A nanobody against a DUF6065 family protein

The target was a DUF6065 family protein from Burkholderiales, possibly a single domain of it. All structures and binding outcomes here were computational estimates, and none was measured.

Target sequence: MQPGFENSSVVTFHKISPGAISPMHADKSALGSMPAAAHQFCEALRAASSFGWYIFPPCDIRLRWDGAQAFFDAGDEWLPLTSVVDPELSSYWDEHCPEDMKGGAPPYLSTLFVPGVVQIWSGLLVSTAPDWSVLVRPLANLVQSRAYSCYEGIVEADWFKPMPLFINIRLSATDTVIEIPRGRPLFQLQPVHRASYTTAMSSFVEHEGLQPREGNSGGMSPDDWAGLGSTIRSVSPSRPHDVGRYGAEVRKRAKRIVGSD

Starting nanobody: EVQLVESGGGLVQTGGSLRLSCTASGSIRIFIAMGWYRQVPGTQYELVAGINSYDEIRYEDSVKGRFTISRDNAKNTLYLQMNSLKPEDTGMYYCAGFGMFTGGMSWGQGTQVTVSS

The predicted pose of the binder on its target:
């Protein structure tokens, strides 16, 4: 008997807030932020830039930070930030939720009781396939802002599901309005297999130095030395044509995995 | 803020049974996962049994087949049925819930389980 097809996405997104923007697949050029030479010749940067999805704020957000307290722009005045709920979501929630949950619509903007730290919810929920997590992080290779920075987090969304997809940011600028526009990505999310961060995935092999050795005891093999030499030569300034070798090899392997283009 | 209160611990002989209860002061639907943790003095907390919002269940390997976690959303209560108890099950048992939008764990104060030889 042939097993049924498994329809298993590693990451599943659920749009909850009316203002939420669908995740956008992250871009190899970091939305044009990388220098042209880096984009053309460094597959490692392009792979990292395109890994996962850009996540957006659910609405335009304007903040101020005075060194002790955060404020948000309520439209016609600045209010101290505690938590802010989308009124449209609140109405929908109260209409459809169980009676014991009325009035409990989640905020999209809140403090964490740590000075200068603000949580922003995208309006999305996320879940993952078994043994997968998501890493939330700053946008890869894209300059976001000098007024705030994003904290990174790994979320086990195969168990804690459906999980609100939010980011925590630290405000740093005290003399300006901090703009977080809805139309601009706020953070990046990528899948991570649980084993990659929860098990011993490294070994340490001590070599008795880098001096030439006779025999086969404990050190790097001739193949290891040949591989290292090839890698070192590819970054030598005296061989510019070797600069792209890593990228070429990665593209060859990608074609074999995905098939012929 | 939802508070969690454990009950049902006590002293029991090897091979005996206990049923732990964790009653919440409000709706447990706010938790995307709940579980029972235990600590033997001088050790780290360990997850004994967990249940998520989809009723998927996890057990620590040493308790599989002996312990059963369950949840009653209408009574806002989490249960742990512990059968075939062993001396190594001795410890302080905590009920915990991970809040969907609070981003944090809510913990009970714990209930002592002691299994004598």
């Amino acid at each position: 008997m042939q097993p049924g097809f498994e329809n298993s996405s590693v990451v599943t997104f659920h749009k909850i807030s009316p203002g939420a923007i669908s995740p956008m697949h992250a871009d190899k050029s970091a939305l044009g932020s990388m220098p042209a030479a880096a984009h053309q010749f460094c597959e490692a940067l392009r792979a990292a830039s395109s890994f996962g999805w850009y996540i957006f704020p659910p609405c335009d957000i304007r903040l101020r930070w005075d060194g002790a307290q955060a404020f948000f722009d309520a439209g016609d005045e600045w209010l101290p930030l505690t938590s802010v709920v989308d009124p449209e979501l609140s109405s929908y929630w109260d209409e459809h939720c169980p009676e014991d949950m009325k009035g409990g619509a989640p905020p999209y903007l809140s403090t964490l009781f740590v000075p200068g730290v603000v949580q922003i919810w995208s309006g999305l929920l996320v879940s993952t396939a078994p043994d997968w997590s998501v890493l939330v992080r700053p946008l890869a290779n894209l300059v976001q802002s000098r007024a705030y920075s994003c904290y990174e987090g790994i979320v086990e969304a195969d168990w804690f599901k459906p999980m609100p997809l939010f980011i925590n940011i630290r405000l740093s600028a005290t003399d300006t309005v901090i703009e977080i526009p809805r139309g601009r990505p706020l953070f990046q999310l990528q899948p991570v297999h649980r084993a990659s961060y929860t098990t011993a995935m490294s070994s340490f092999v001590e070599h008795e130095g880098l001096q030439p050795r006779e025999g086969n005891s404990g050190g790097m093999s001739p193949d290891d030395w040949a591989g290292l030499g090839s890698t070192i030569r590819s970054v030598s300034p005296s061989r510019p044509h070797d600069v792209g070798r890593y990228g070429a090899e990665v593209r060859k392997r990608a074609k074999r995995i995905v098939g012929s283009d | 803020e939802v508070q969690l209160v454990e009950s049902g611990g006590g002293l029991v002989q090897t091979g005996g049974s206990l049923r732990l209860s964790c009653t919440a002061s409000g709706s447990i639907r706010i938790f995307i996962a709940m579980g029972w943790y235990r600590q033997v003095p001088g050790t780290q907390y360990e997850l004994v049994a967990g249940i998520n919002s989809y009723d998927e269940i996890r057990y620590e390997d040493s308790v599989k087949g002996r312990f059963t976690i369950s949840r009653d959303n209408a009574k806002n209560t989490l249960y742990l049925q512990m059968n075939s108890l062993k001396p190594e099950d001795t410890g302080m048992y905590y009920c915990a819930g991970f809040g969907m939008f609070t981003g944090g764990m809510s913990w009970g104060q714990g209930t002592q389980v002691t299994v004598s030889s």

Residues are numbered sequentially along each chain, not by an antibody scheme, and substitutions always refer to the binder. The starting design sat mainly on target loops. In CDR1, S27 and R29 engaged the target's D100, while I32 and A33 lay against its F160. CDR2 gathered around target W159, with salt bridges from E56 to target K161 and from R58 to target D158. In CDR3, F98, M100 and F101 covered a hydrophobic surface that included the target's P106, W121, M163 and P164. Each mutant was compared with the parent sequence, meaning the best design up to that point.

1. N52F/R58H changed two CDR2 residues that rested on target W159. N52 also hydrogen-bonded to that residue's backbone, and R58 paired with target D158. The variant behaved in the model as a severely compromised binder. No reliable pose emerged. Phenylalanine cannot make asparagine's side-chain hydrogen bond, a plausible cost, although the histidine may have contributed.

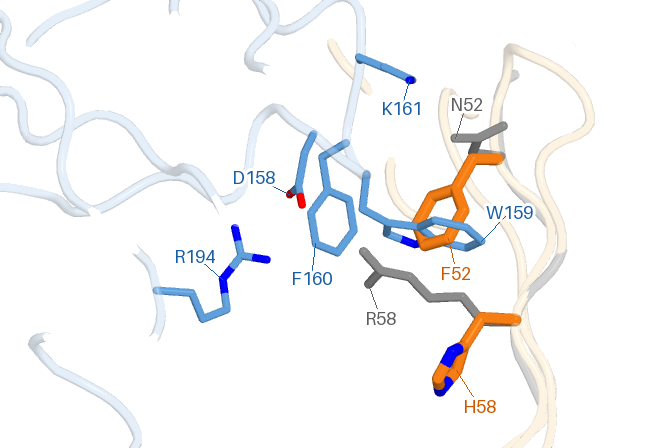
N52F/R58H laid onto the parent's pose near target D158, W159 and K161, with old side chains gray, new ones orange and target residues blue. Throughout, dashed lines are the polar contacts of just the one model drawn; the text counts only contacts that most of the models share.

2. E56Y/R58K replaced the residues that formed salt bridges with target K161 and D158. Computed against the parent sequence, the outcome was strongly negative for binding. Y56 only grazed target W159, and K58 lay against it without forming an ion pair. Both bridges were gone, which may explain the drop; keeping a positive charge had not preserved arginine's pairing.

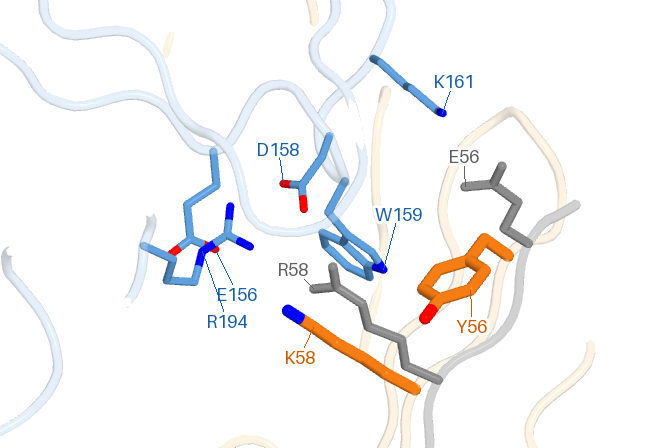
E56Y/R58K beside target D158, W159 and K161.

3. A33I/N52F enlarged A33, which touched target W159 and F160, and N52, the partner of the W159 backbone. Per the model, the pair probably lowered affinity sharply. The binder found no convincing placement. Crowding around the tryptophan was one possibility, and N52F was shared with the first mutant, but neither substitution was tested alone.

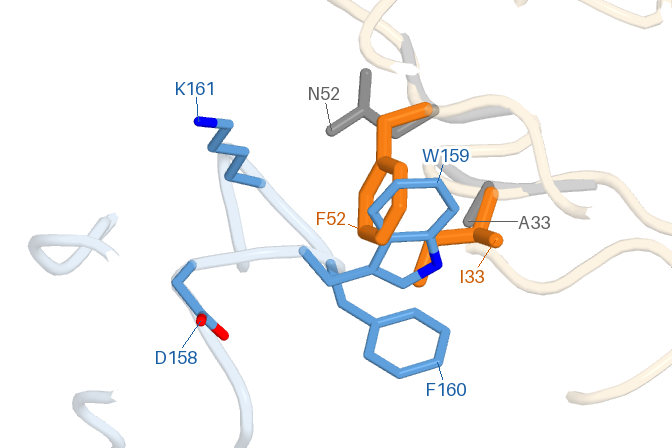
A33I/N52F laid onto the parent's pose beside target W159 and F160.

4. Y54N/R58Y/F101M altered Y54, which lay on target K161 and P162; R58, which met target D158 and W159; and F101, which covered target P106, W121 and P164. The variant was predicted to bind far less avidly than the parent sequence. Its pose was too uncertain to interpret, so the loss could not be traced to any one contact.

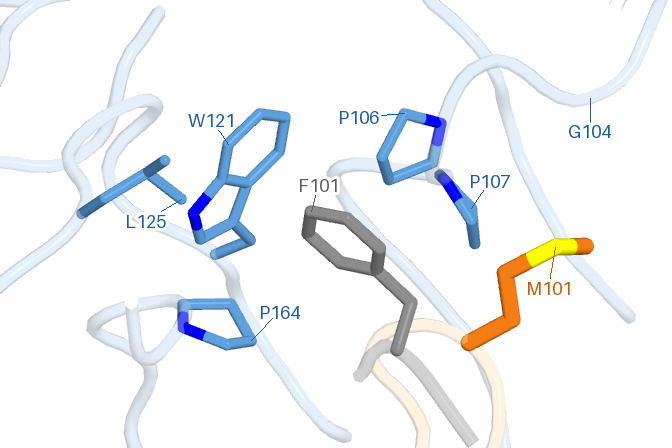
F101M near target P106, W121 and P164.

5. A33P/Y54S/R58L changed three residues around the target's D158 to P162 loop: A33 on W159 and F160, Y54 on K161 and P162, and R58 on D158 and W159. The modelled variant behaved as a binder roughly equivalent to the parent sequence, which was kept. P33 retained both aromatic contacts, L58 still leaned on target W159, and S54 just brushed target K161, which binder I32 now also touched. The tyrosine ring and the R58 salt bridge therefore seemed dispensable, at least in this combination.

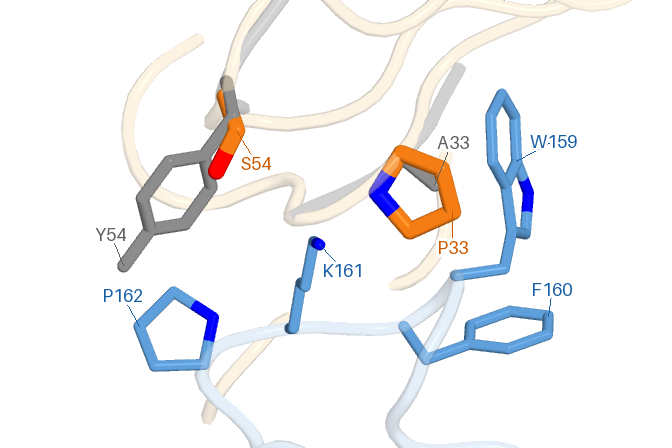
A33P/Y54S beside target W159, F160, K161 and P162.

6. I30R/M100F/F101S changed I30, which had no steady contact, M100, which touched target P162 and P164, and F101, which covered target P106, W121 and P164. The computed outcome was positive for binding, and this mutant became the parent sequence. R30 hydrogen-bonded to the backbone of target D100 and K102. F100 settled against target W93, P106, L125 and P164, while S101 hydrogen-bonded to the backbone of target G104. Binder I32 also gained contacts. The aromatic ring had in effect moved one position along, and nonpolar burial together with new backbone bonds probably accounted for the gain.

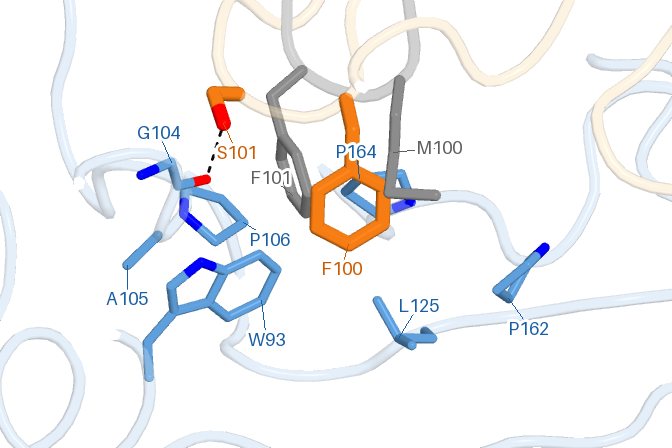
M100F/F101S among target W93, G104, P106, L125 and P164.

7. R29L/G99L/S101F replaced R29, salt-bridged to target D100; G99, which had no steady partner; and S101, bonded to target G104. Per the model, affinity probably fell steeply. Neither leucine found a lasting contact. F101 reached the hydrophobic surface around target P106 and W121, but R30 lost its bond to target K102 and I32 lost some packing. The added ring apparently could not repay the lost polar interactions.

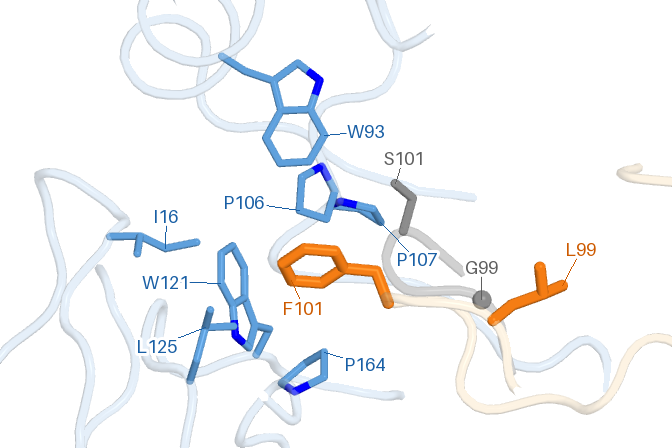
G99L/S101F near target W93, P106, W121 and P164.

8. S27K/F98L/S101T changed the serines that hydrogen-bonded to target D100 and G104, along with F98, which lay on target F160, M163 and F166. The variant was expected to bind much less avidly than the parent sequence. K27 and T101 stayed against their partners without the hydrogen bonds, and L98 no longer reached target F166. Any of these losses could have mattered. Notably, lysine formed no salt bridge despite sitting beside an aspartate.

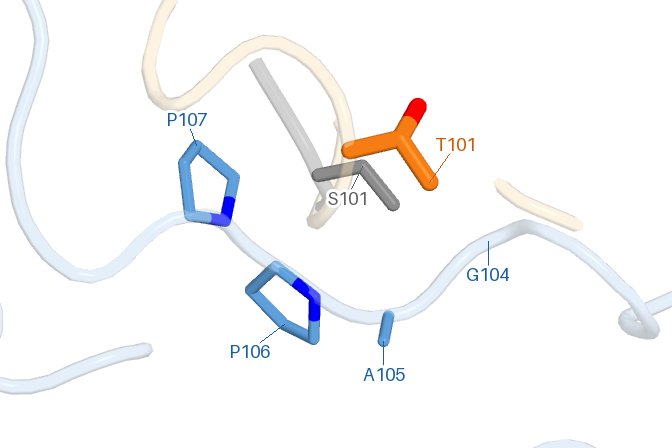
S101T beside target G104, A105 and P106.

9. R29S/G50A/S101Q altered R29 and S101, the partners of target D100 and G104, and G50, which grazed target W159. In the prediction, the variant behaved as a badly compromised binder. A50 gained contact with the tryptophan, but S29 held nothing, Q101 scarcely touched target G104, and I32 slipped off target K161 and M163. Serine was probably too short for the first job and glutamine too long for the second.

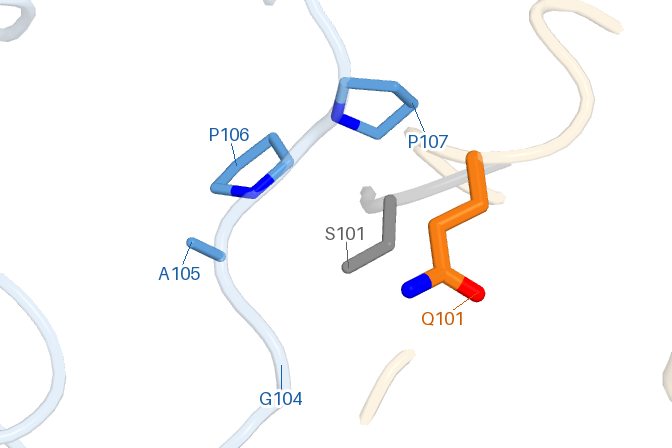
Target G104, A105 and P106 around the S101Q substitution.

10. S101F/G103V changed two CDR3 residues: S101, bonded to target G104, and G103, whose backbone hydrogen-bonded to target Q119. Computed against the parent sequence, the outcome was negative for binding. F101 covered target P106, P107, W121 and P164, while V103 turned to target L112. Both hydrogen bonds disappeared and binder I32 and F98 shed contacts, suggesting that the loop had shifted unfavorably.

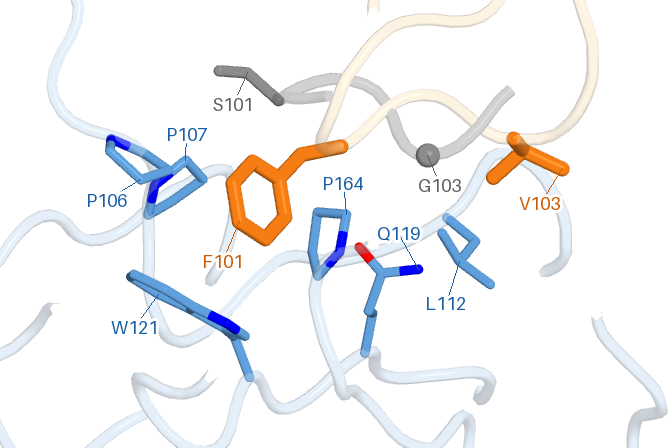
S101F/G103V near target P106, L112, Q119 and W121, with the old binder laid onto the new pose.

11. R29K/G103K put lysines in place of R29, paired with target D100, and G103, bonded to target Q119. Per the model, this probably lowered affinity. K29 only skimmed target D100 and M101, and K103 skimmed target T82, T111 and L112. Binder S101 also lost its hydrogen bond. As at position 58, lysine did not reproduce arginine's salt bridge, perhaps because it lacks the broad, multi-donor guanidinium group.

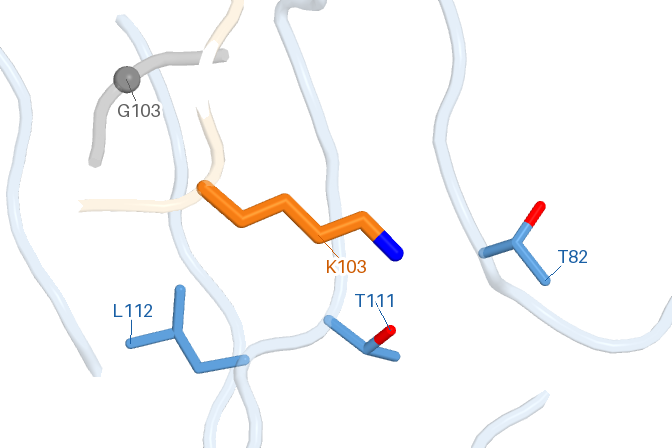
G103K near target T82, T111 and L112, with the old binder laid onto the new pose.

12. S27T/I32V/F100S changed S27 at target D100; I32, which spanned target F160, K161, M163 and P164; and F100, on the surface around target W93 and L125. The variant was predicted to bind far less avidly than the parent sequence. T27 kept its hydrogen bond, but V32 reached only target F160 and K161, S100 made only glancing contacts, and R30 lost its backbone bonds. Shrinking two nonpolar side chains probably left the hydrophobic surface poorly covered.

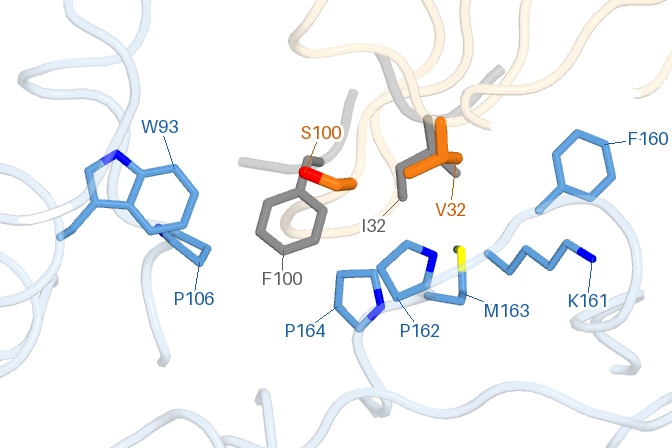
I32V/F100S among target W93, P106, F160, M163 and P164.

13. Y54R/F100E/T102K placed charges at Y54, which lay on target K161 and P162; F100, on the hydrophobic surface; and T102, which grazed target Q119. The modelled variant behaved as a greatly compromised binder, with no dependable pose. A carboxylate would be costly to bury where the phenyl ring had sat, and arginine might be repelled by target K161, but these remained inferences.

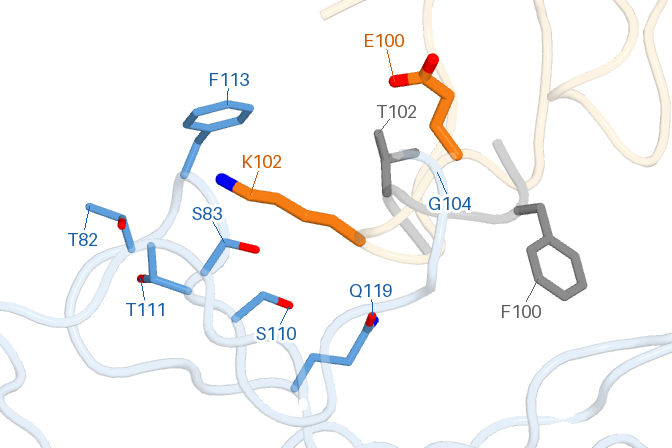
F100E/T102K laid onto the parent's pose near target G104, T111 and Q119.

14. S27N/I32V/I51F changed S27, bonded to target D100; I32, spread over the target's F160 to P164 stretch; and I51, which brushed target W159. The computed outcome was strongly negative for binding. N27 bonded to both the side chain and backbone of target D100, and F51 stayed marginal. V32 again missed target M163 and P164. The contacts alone hardly explained so large a drop, and the bulky F51 may have disturbed the nanobody itself.

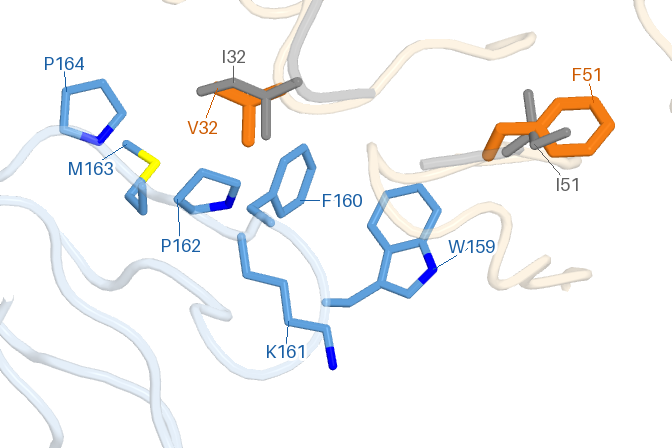
I32V/I51F beside target W159, F160, M163 and P164.

15. G50A/F100T replaced G50, at the edge of target W159, and F100, which lay on target W93, P106, L125 and P164. Per the model, affinity probably dropped a great deal. A50 again met the tryptophan, but T100 only grazed target P164, and I32 lost much of its packing. This fitted a need for a large nonpolar residue at binder position 100, although G50A could not be cleared.

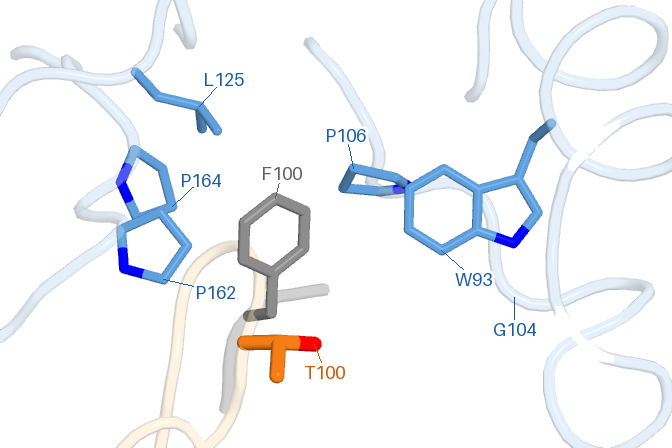
F100T near target W93, P106, L125 and P164.

16. G103I/G104S replaced two CDR3 glycines, the first bonded through its backbone to target Q119 and the second without a steady contact. The variant was expected to bind more avidly than the parent sequence and took its place. I103 kept the backbone bond and nestled against target P106, Q119, W121, P164 and F166, while S104 found no lasting partner. Binder I32 lost target P164, and S53 lost its bond to target K161. Isoleucine probably supplied the gain by covering surface that F101 had once occupied, though the serine might have shaped the loop. The earlier valine and lysine, each with a different companion substitution, had faced target L112 instead.

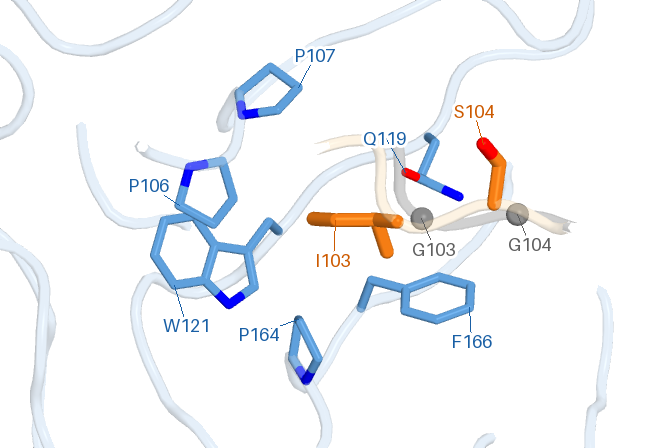
G103I/G104S among target P106, Q119, W121, P164 and F166.

17. S27R/G50F/R58Y changed S27 at target D100, G50 beside target W159, and R58, which lay on that tryptophan and now paired with target E156. The variant behaved computationally as a severely compromised binder, and no trustworthy pose was found. Aromatic rings at both 50 and 58 may have overcrowded the tryptophan, but the effect of R27 could not be separated out.

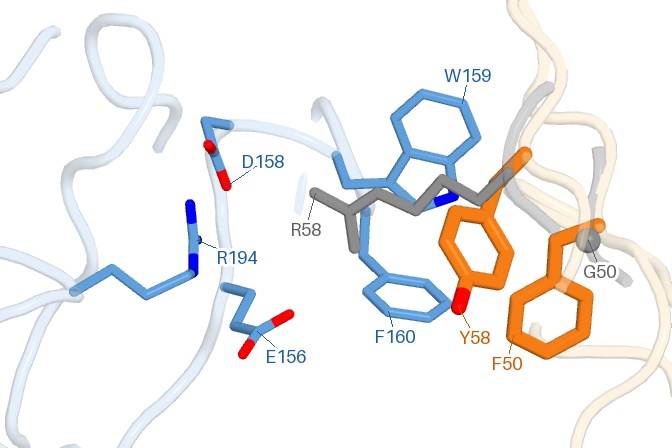
G50F/R58Y near target E156, D158, W159 and R194.

The best design overall was mutant 16, which carried I30R/M100F/F101S/G103I/G104S. It had a confidently modelled interface and was predicted to bind far better than the starting design.

Final nanobody: EVQLVESGGGLVQTGGSLRLSCTASGSIRRFIAMGWYRQVPGTQYELVAGINSYDEIRYEDSVKGRFTISRDNAKNTLYLQMNSLKPEDTGMYYCAGFGFSTISMSWGQGTQVTVSS

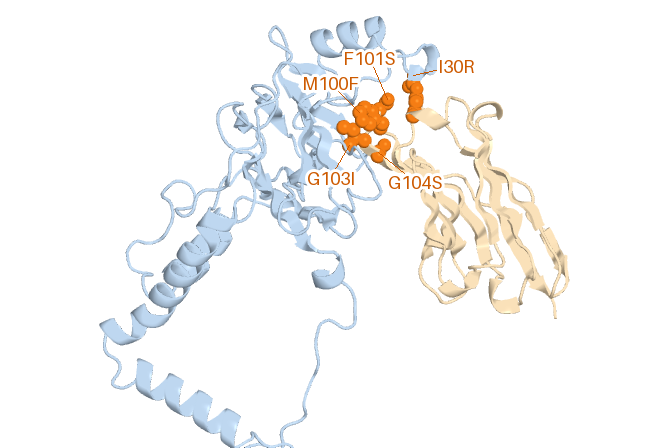
The final complex, with the target pale blue, the binder pale orange and the side chains that differ from the start as orange spheres.

The predictions favored a binder that covered the target's hydrophobic surface and held the neighboring loops with well-fitted polar groups. Large nonpolar side chains suited that surface: F100 against target W93, P106 and L125, I103 against target W121 and F166, and I32 and F98 against target F160 and M163. Around target D100, the favored set was a small hydrogen-bonding residue at 27, arginine at 29 for the salt bridge and arginine at 30 for the backbone. Serine at 101 fitted the backbone of target G104. Near target W159 and K161, the models favored compact residues at 33 and 50, asparagine at 52 and glutamate at 56, while positions 54 and 58 allowed some variation.

Most substitutions came in groups, so individual blame remained uncertain. With that caution, the predictions argued against small or charged residues at binder position 100, shortening I32, replacing R29 even with lysine, enlarging S101 once F100 was present, and adding aromatic bulk beside target W159.